A minibinder against an archaeal YhbY family RNA-binding protein

The starting design is a helical minibinder of 78 residues that lays its fourth helix across a largely helical face of the target, a YhbY family RNA-binding protein from a Candidatus Bathyarchaeota archaeon. All structures and binding effects here are computed and would need confirming by experiment.

Target sequence: MKKRTVRKTRRSQTGVEKPAVRIGKKGATDSVMKEIFKHLDKEETVKVKILRTALVDEGAENIAHKVAAATGAKIVQIRGHTFTLYLPKTAKKVFIRRSAE

Starting binder sequence: SRERRRRIARQVARVFGSGKVSYAKGKYVIEELIRELDKEYSRELLEAMRRYYQRQPDKNIFSIANRILIEDQLKALQ

On binder helix 4, Ile61, Phe62, Ile64, Ala65, Ile68 and Leu69 cover a mostly nonpolar patch around the target's Met33, Phe37 and Ala70. Binder Asn66 meets target Ile96, while Lys27 and Glu31 on binder helix 2 lean against the target's Arg98 and Arg97, respectively. Each variant is made from the best binder so far, the baseline, and compared with it.

1. The edits are Phe62→Lys/Ile68→Leu/Asp72→Pro, all in helix 4. Phe62 rests on target Ala69 and Ala70, Ile68 lies against target Met33, Lys34 and Phe37, and Asp72 has no lasting contact. Owing to these edits, the complex is predicted to weaken greatly, and no reliable pose emerges. A charge on a nonpolar patch and a proline within a helix are both plausible causes, though the edits cannot be separated.

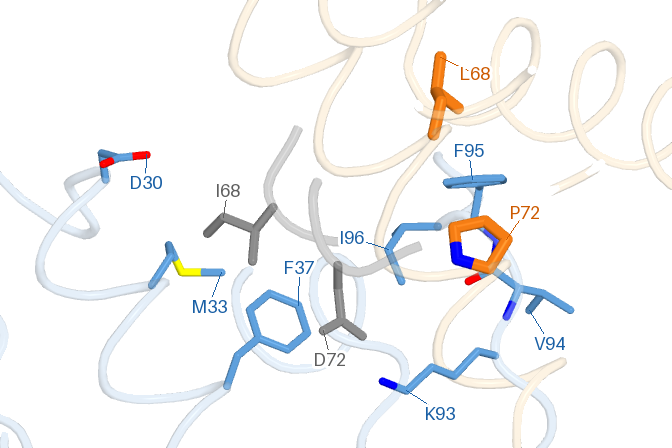
Ile68→Leu and Asp72→Pro overlaid on the earlier pose, with old side chains in gray, new ones in orange and target residues, including Met33, Phe37 and Phe95, in blue. The close-ups each come from a single predicted structure, whose polar contacts are dashed; the text follows the consensus of the predictions, so the two can differ.

2. Ile30→Val trims one carbon from a helix 2 residue that has no regular contact with the target. The sequence containing it is predicted to bind more loosely, and its placement becomes uncertain. Interface contacts do not explain this, although the missing carbon may matter to the binder's own packing.

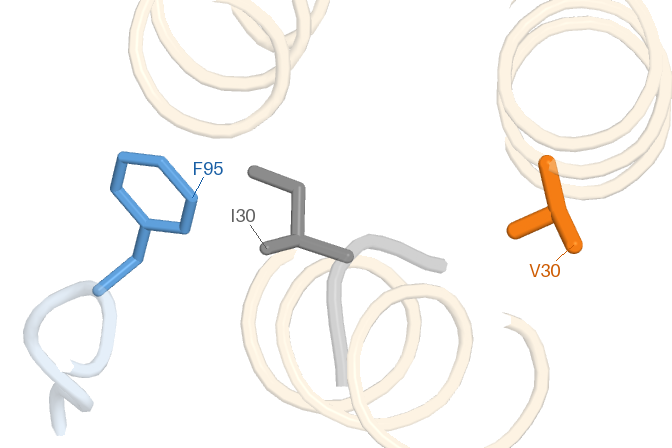
Ile30→Val overlaid on the earlier pose, with target Phe95.

3. Tyr23→Ile replaces an aromatic ring in helix 2 with a branched aliphatic side chain. The tyrosine makes no persistent target contact in the starting pose. The computed effect on binding is strongly negative, with no dependable docking. No lost contact accounts for it, so perhaps the ring supports the binder's fold.

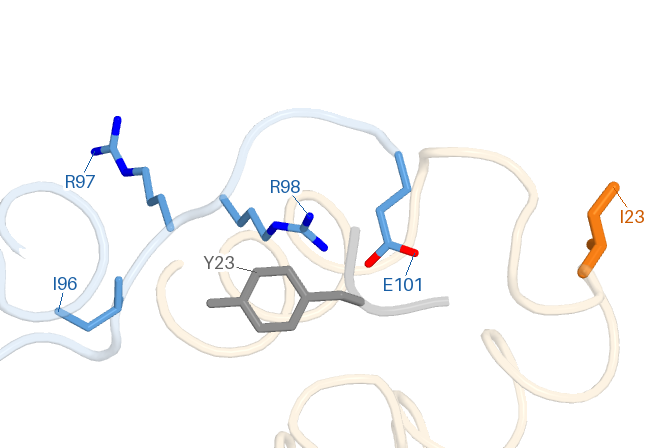
Tyr23→Ile overlaid on the earlier pose, with target Ile96, Arg97, Arg98 and Glu101.

4. Asn66→Gly removes the helix 4 side chain that touches target Ile96. Against the target, this variant is predicted to perform far better than the baseline, and the edit is carried forward. Gly66 has no stable target contact of its own, but the binder now sits differently. Glycine usually costs a helix some stability, so the likely compensation is that removing the asparagine lets the surfaces settle into a better fit.

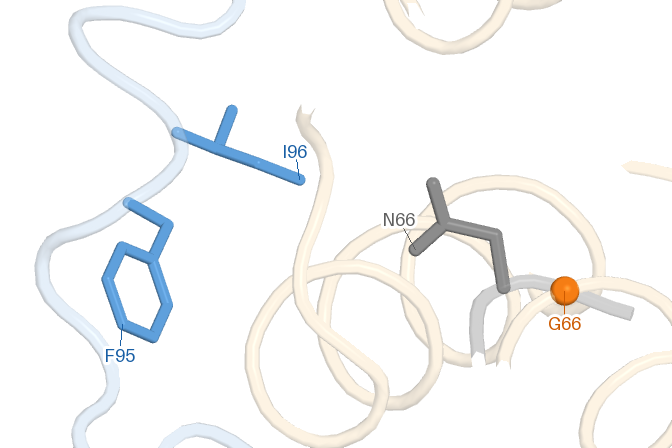
Asn66→Gly, with target Phe95 and Ile96.

5. This variant combines Ala24→Leu/Arg55→Lys/Ile64→Phe. In the new pose, Ala24 of helix 2 forms a backbone-to-backbone hydrogen bond with target Thr71 and touches target Leu87. Ile64 lies against target Thr29, Asp30 and Met33, while Arg55 in helix 3 has no regular partner on the target. Computationally, the edited binder compares very unfavorably with the baseline and cannot be placed reliably. Enlarging Ala24 or Ile64 may crowd the interface, but neither edit is tested alone.

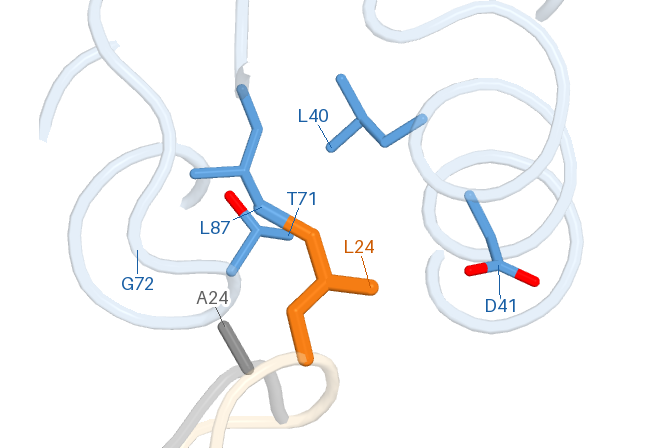
Ala24→Leu, with target Leu40, Asp41, Thr71, Gly72 and Leu87.

6. Gln11→Leu/Ser18→Asp/Asp58→Pro changes one position in helix 1 and two in loops, none in sustained contact with the target. With these edits the modelled complex strengthens, and all three join Gly66 in the baseline. The new residues make no sustained contact either, so the gain is presumably indirect. Leucine favors helices, and proline could stiffen the loop leading into helix 4, but no single edit can take the credit.

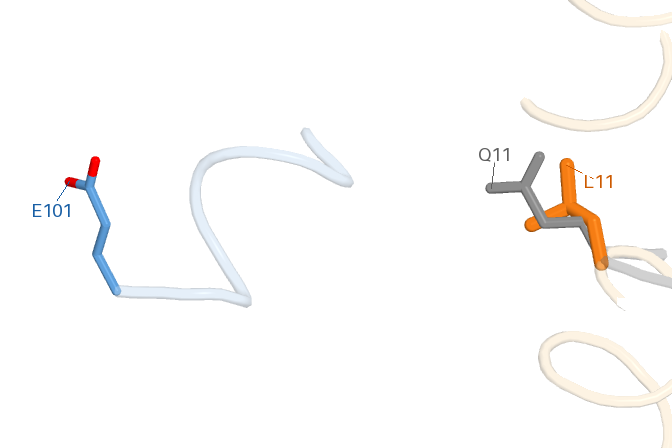
Gln11→Leu, with target Glu101.

7. Next comes Ala24→Ile/Lys25→Phe/Arg67→Phe. Ala24 sits against target Thr71 and Leu87, its neighbor Lys25 grazes target Val94, and Arg67 in helix 4 forms a salt bridge with target Asp30. This sequence is expected to bind much more loosely, and it has no well-defined pose. Phenylalanine cannot replace the charge pair, and isoleucine may be too bulky where the backbones meet; either could contribute.

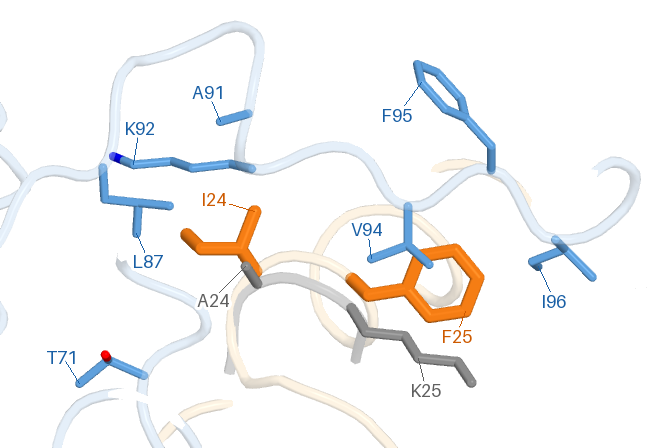
Ala24→Ile and Lys25→Phe overlaid on the earlier pose, with target Thr71, Leu87 and Val94.

8. Tyr23→Ile is tried again on the current baseline, where the tyrosine lies against target Phe37 and Thr71 and shares a backbone hydrogen bond with target Ala70. The predicted effect on binding is strongly negative, leaving the docking unresolved. Isoleucine could make the same backbone bond in principle, so the loss probably reflects the missing ring or the effect of a β-branched side chain on the local backbone.

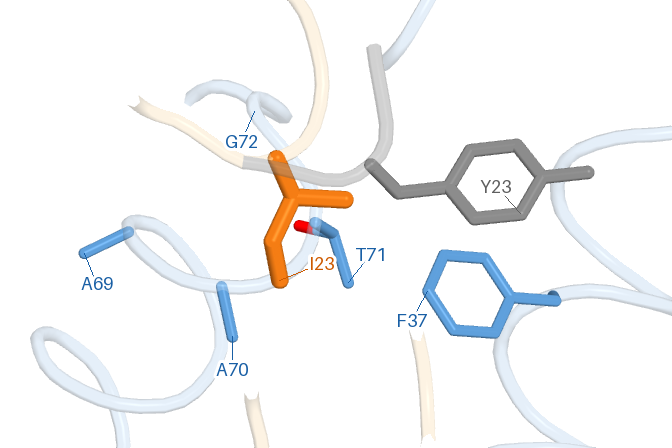
Tyr23→Ile overlaid on the earlier pose, with target Phe37, Ala70 and Thr71.

9. Tyr28→Lys/Ile64→Lys/Arg67→Asn spans helices 2 and 4. Tyr28 rests on target Lys93 and Ile96, Ile64 covers target Thr29, Asp30 and Met33, and Arg67 pairs with that same aspartate. The variant is predicted to perform far worse than the baseline, with no trustworthy placement. Trading packing side chains for lysines while giving up the arginine probably harms several parts of the interface together.

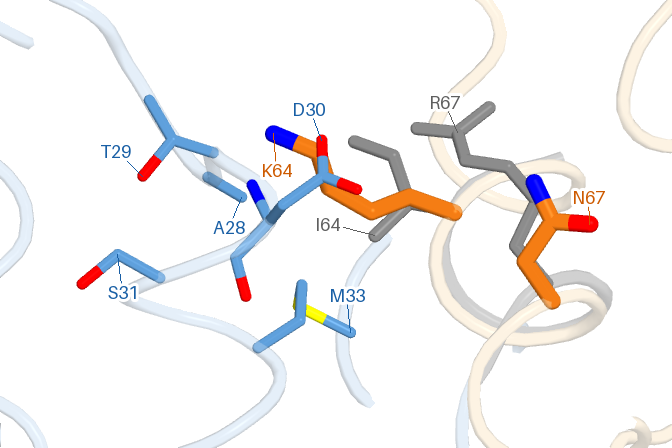
Ile64→Lys and Arg67→Asn overlaid on the earlier pose, with target Thr29, Asp30 and Met33.

10. Lys25→Gln removes the charge from a helix 2 residue that only brushes target Val94. Computationally, the binder carrying it binds comparably to the baseline, which keeps its lysine. The glutamine settles more fully against target Val94 without a clear benefit, suggesting a peripheral position where the positive charge matters little.

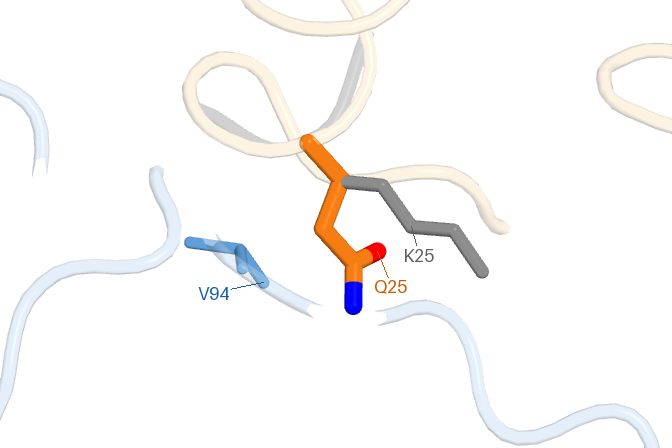
Lys25→Gln, with target Val94.

11. Ile61→Phe puts a ring on helix 4 where the isoleucine nestles among target Met33, Lys66, Val67 and Ala70. Owing to this edit, the predicted complex weakens sharply. The ring keeps target Lys66 and Val67 and reaches target Ala28, but leaves Met33 and Ala70. Elsewhere, binder Ala65 loses target Ala70 and binder Ile68 picks up target Asp30. Like charges also approach, with binder Lys27 near target Lys92 and binder Lys75 near target Lys34. The larger side chain seems to lever the binder out of its close fit.

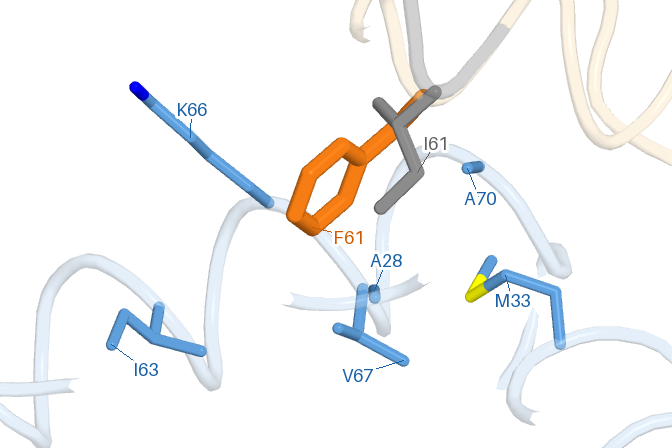
Ile61→Phe, with target Ala28, Met33, Lys66, Val67 and Ala70.

12. Arg67→His changes only the binder's salt-bridge partner for target Asp30. The resulting sequence is predicted to bind much more loosely. His67 holds no steady contact, and binder Ile64 and Ala65 lose target Thr29 and Ala70, respectively, although binder Lys25 gains target Phe95. Histidine is shorter and mostly neutral, which suggests that arginine's reach and charge help keep helix 4 seated.

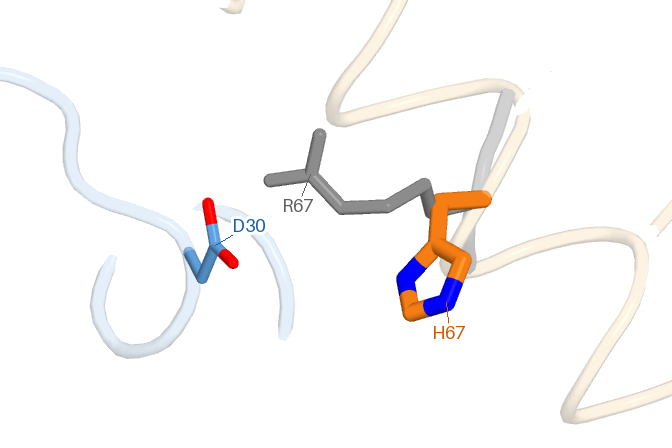
Arg67→His, with target Asp30.

13. Ser22→Tyr alters the loop just before helix 2, where the serine skims the target from Ala69 to Gly72. The computed effect on binding is strongly negative, and the binder finds no convincing pose. A light contact need not mean spare room, and a tyrosine here may obstruct the backbone hydrogen bonds made by binder Tyr23 and Ala24.

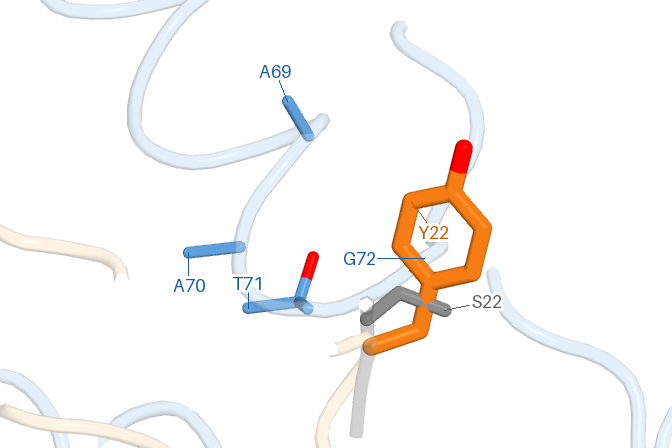
Ser22→Tyr, with target Ala69, Ala70, Thr71 and Gly72.

14. Tyr23→Val/Tyr28→Trp/Val29→Trp falls entirely within helix 2. Tyr23 engages target Phe37, Ala70 and Thr71, Tyr28 meets target Lys93 and Ile96, and Val29 has no consistent target contact. This variant is predicted to fare far worse than the baseline, and its position on the target is uncertain. Losing the Tyr23 ring may be enough, judging by isoleucine at that site, though the bulky tryptophans could add strain.

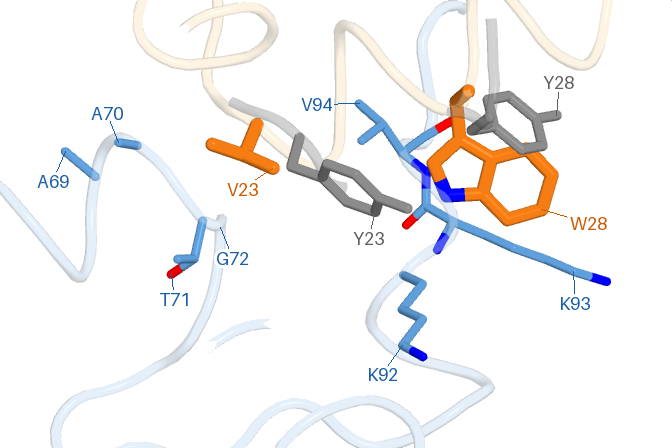
Tyr28→Trp and Tyr23→Val overlaid on the earlier pose, with target Ala70, Thr71, Lys93 and Val94.

15. The edits here are Ala24→Ser/Tyr28→Phe/Ala65→Asp. Ala24 adjoins target Thr71 and Leu87, Tyr28 lies on target Lys93 and Ile96, and Ala65 in helix 4 faces target Phe37 and Ala70. In the calculations this binder compares very unfavorably with the baseline and lacks a settled pose. Burying an aspartate against nonpolar residues is the most obvious suspect, but the two milder edits cannot be cleared.

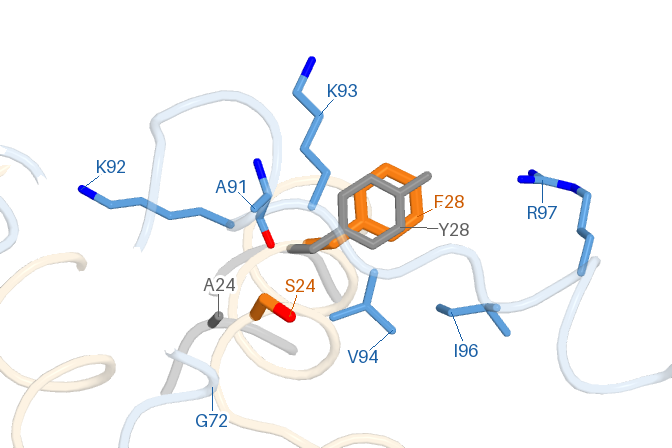
Ala24→Ser and Tyr28→Phe overlaid on the earlier pose, with target Gly72, Lys93 and Ile96.

16. Tyr23→Glu substitutes an acidic side chain for the ring lying on target Phe37 and Thr71. With this edit the complex is expected to weaken greatly, and no reliable arrangement is found. A carboxylate is costly to strip of water beside a phenyl ring. Since nonpolar isoleucine also fares poorly, the position probably depends on tyrosine's shape as well as its hydrophobic surface.

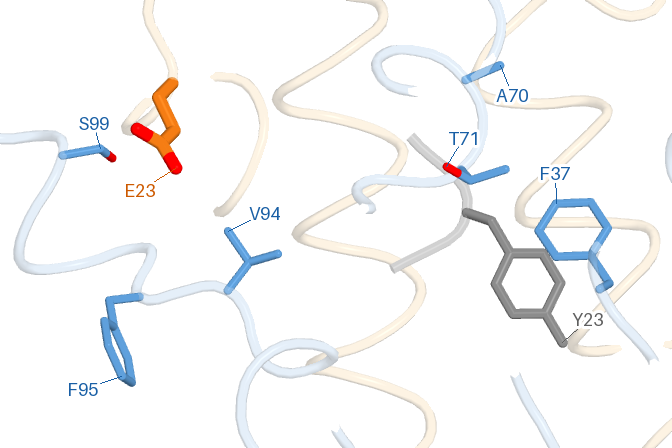
Tyr23→Glu overlaid on the earlier pose, with target Phe37, Ala70 and Thr71.

17. Ala65→Leu enlarges the helix 4 side chain facing target Phe37 and Ala70 while keeping it nonpolar. The sequence containing it is predicted to bind far more loosely, with no clear docking position. The likely reason is size: the helices appear to approach so closely that a methyl group fills the gap.

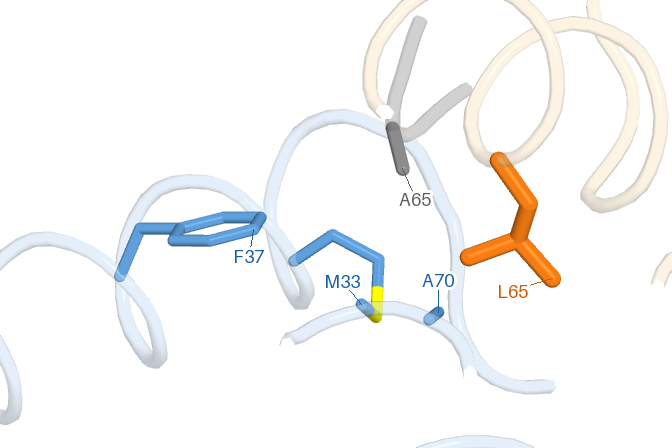
Ala65→Leu, with target Met33, Phe37 and Ala70.

18. This variant carries Tyr23→Ser/Tyr28→Met/Ile61→Val. Tyr23 covers target Phe37 and Thr71, Tyr28 touches target Lys93 and Ile96, and Ile61 sits among target Met33, Lys66, Val67 and Ala70. Computationally, it binds much less favorably than the baseline, and its pose is undetermined. All three replacements are smaller, so lost packing is a reasonable inference, though the share due to each is unknown.

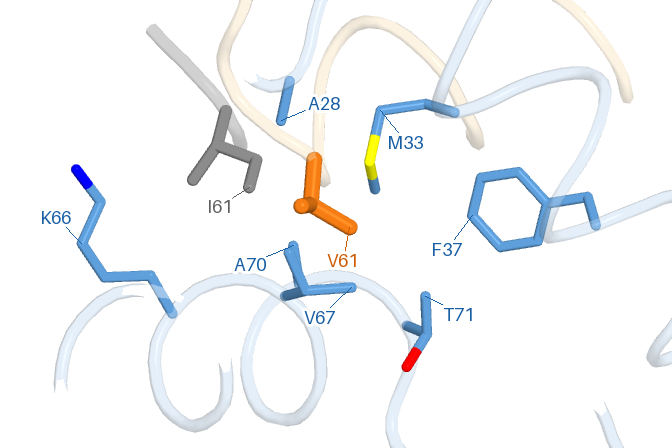
Ile61→Val overlaid on the earlier pose, with target Met33, Lys66, Val67 and Ala70.

19. Ile61→Asn puts an amide where the isoleucine meets target Met33, Lys66, Val67 and Ala70. As a result, the modelled complex weakens greatly and loses its defined pose. This largely nonpolar site probably offers the amide little to replace its hydrogen bonds to water. Taken with the phenylalanine variant, that suggests both shape and hydrophobicity matter here.

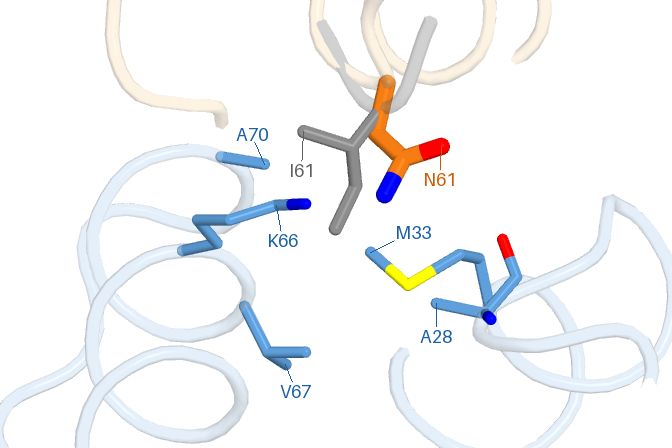
Ile61→Asn overlaid on the earlier pose, with target Met33, Lys66, Val67 and Ala70.

The best design overall is variant 6, which carries Gln11→Leu/Ser18→Asp/Asp58→Pro/Asn66→Gly. It is predicted to bind far better than the starting design, and its interface is modelled with confidence, although none of the four new residues makes a steady target contact.

Final binder sequence: SRERRRRIARLVARVFGDGKVSYAKGKYVIEELIRELDKEYSRELLEAMRRYYQRQPPKNIFSIAGRILIEDQLKALQ

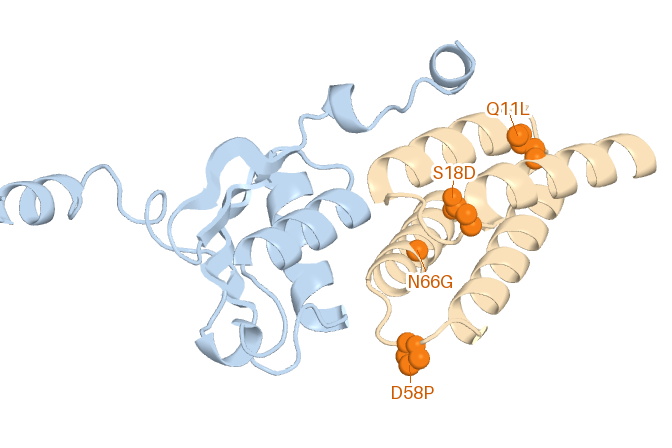
The whole final complex, with the target in pale blue, the binder in pale orange and the side chains that differ from the start as orange spheres.

For this target, the predictions favor a closely fitted nonpolar helix face over its Met33, Phe37 and Ala70. On the binder, that means a medium-sized aliphatic side chain at Ile61 and a very small one at Ala65. Hydrophobic Phe62, Ile64 and Ile68 complete the face, though they are edited only in combination and their individual needs are less certain. At the edge, the long, positive side chain of binder Arg67 is favored opposite target Asp30.

Binder helix 2 supplies the rest of the interface. Aromatic Tyr23 lies on target Phe37, and the backbones of Tyr23 and Ala24 bond to target Ala70 and Thr71. Binder Tyr28 rests on target Lys93 and Ile96, although its contribution is never isolated. Small residues appear to suit binder position 22 and, less certainly, 24, while position 25 accepts lysine or glutamine.

The predictions also favor glycine at binder position 66, with Leu11, Asp18 and Pro58 kept as a set. They argue against adding bulk where the two proteins already meet closely, putting polar or charged groups on the nonpolar patch, and giving up either the binder's Tyr23 ring or its Arg67 salt bridge.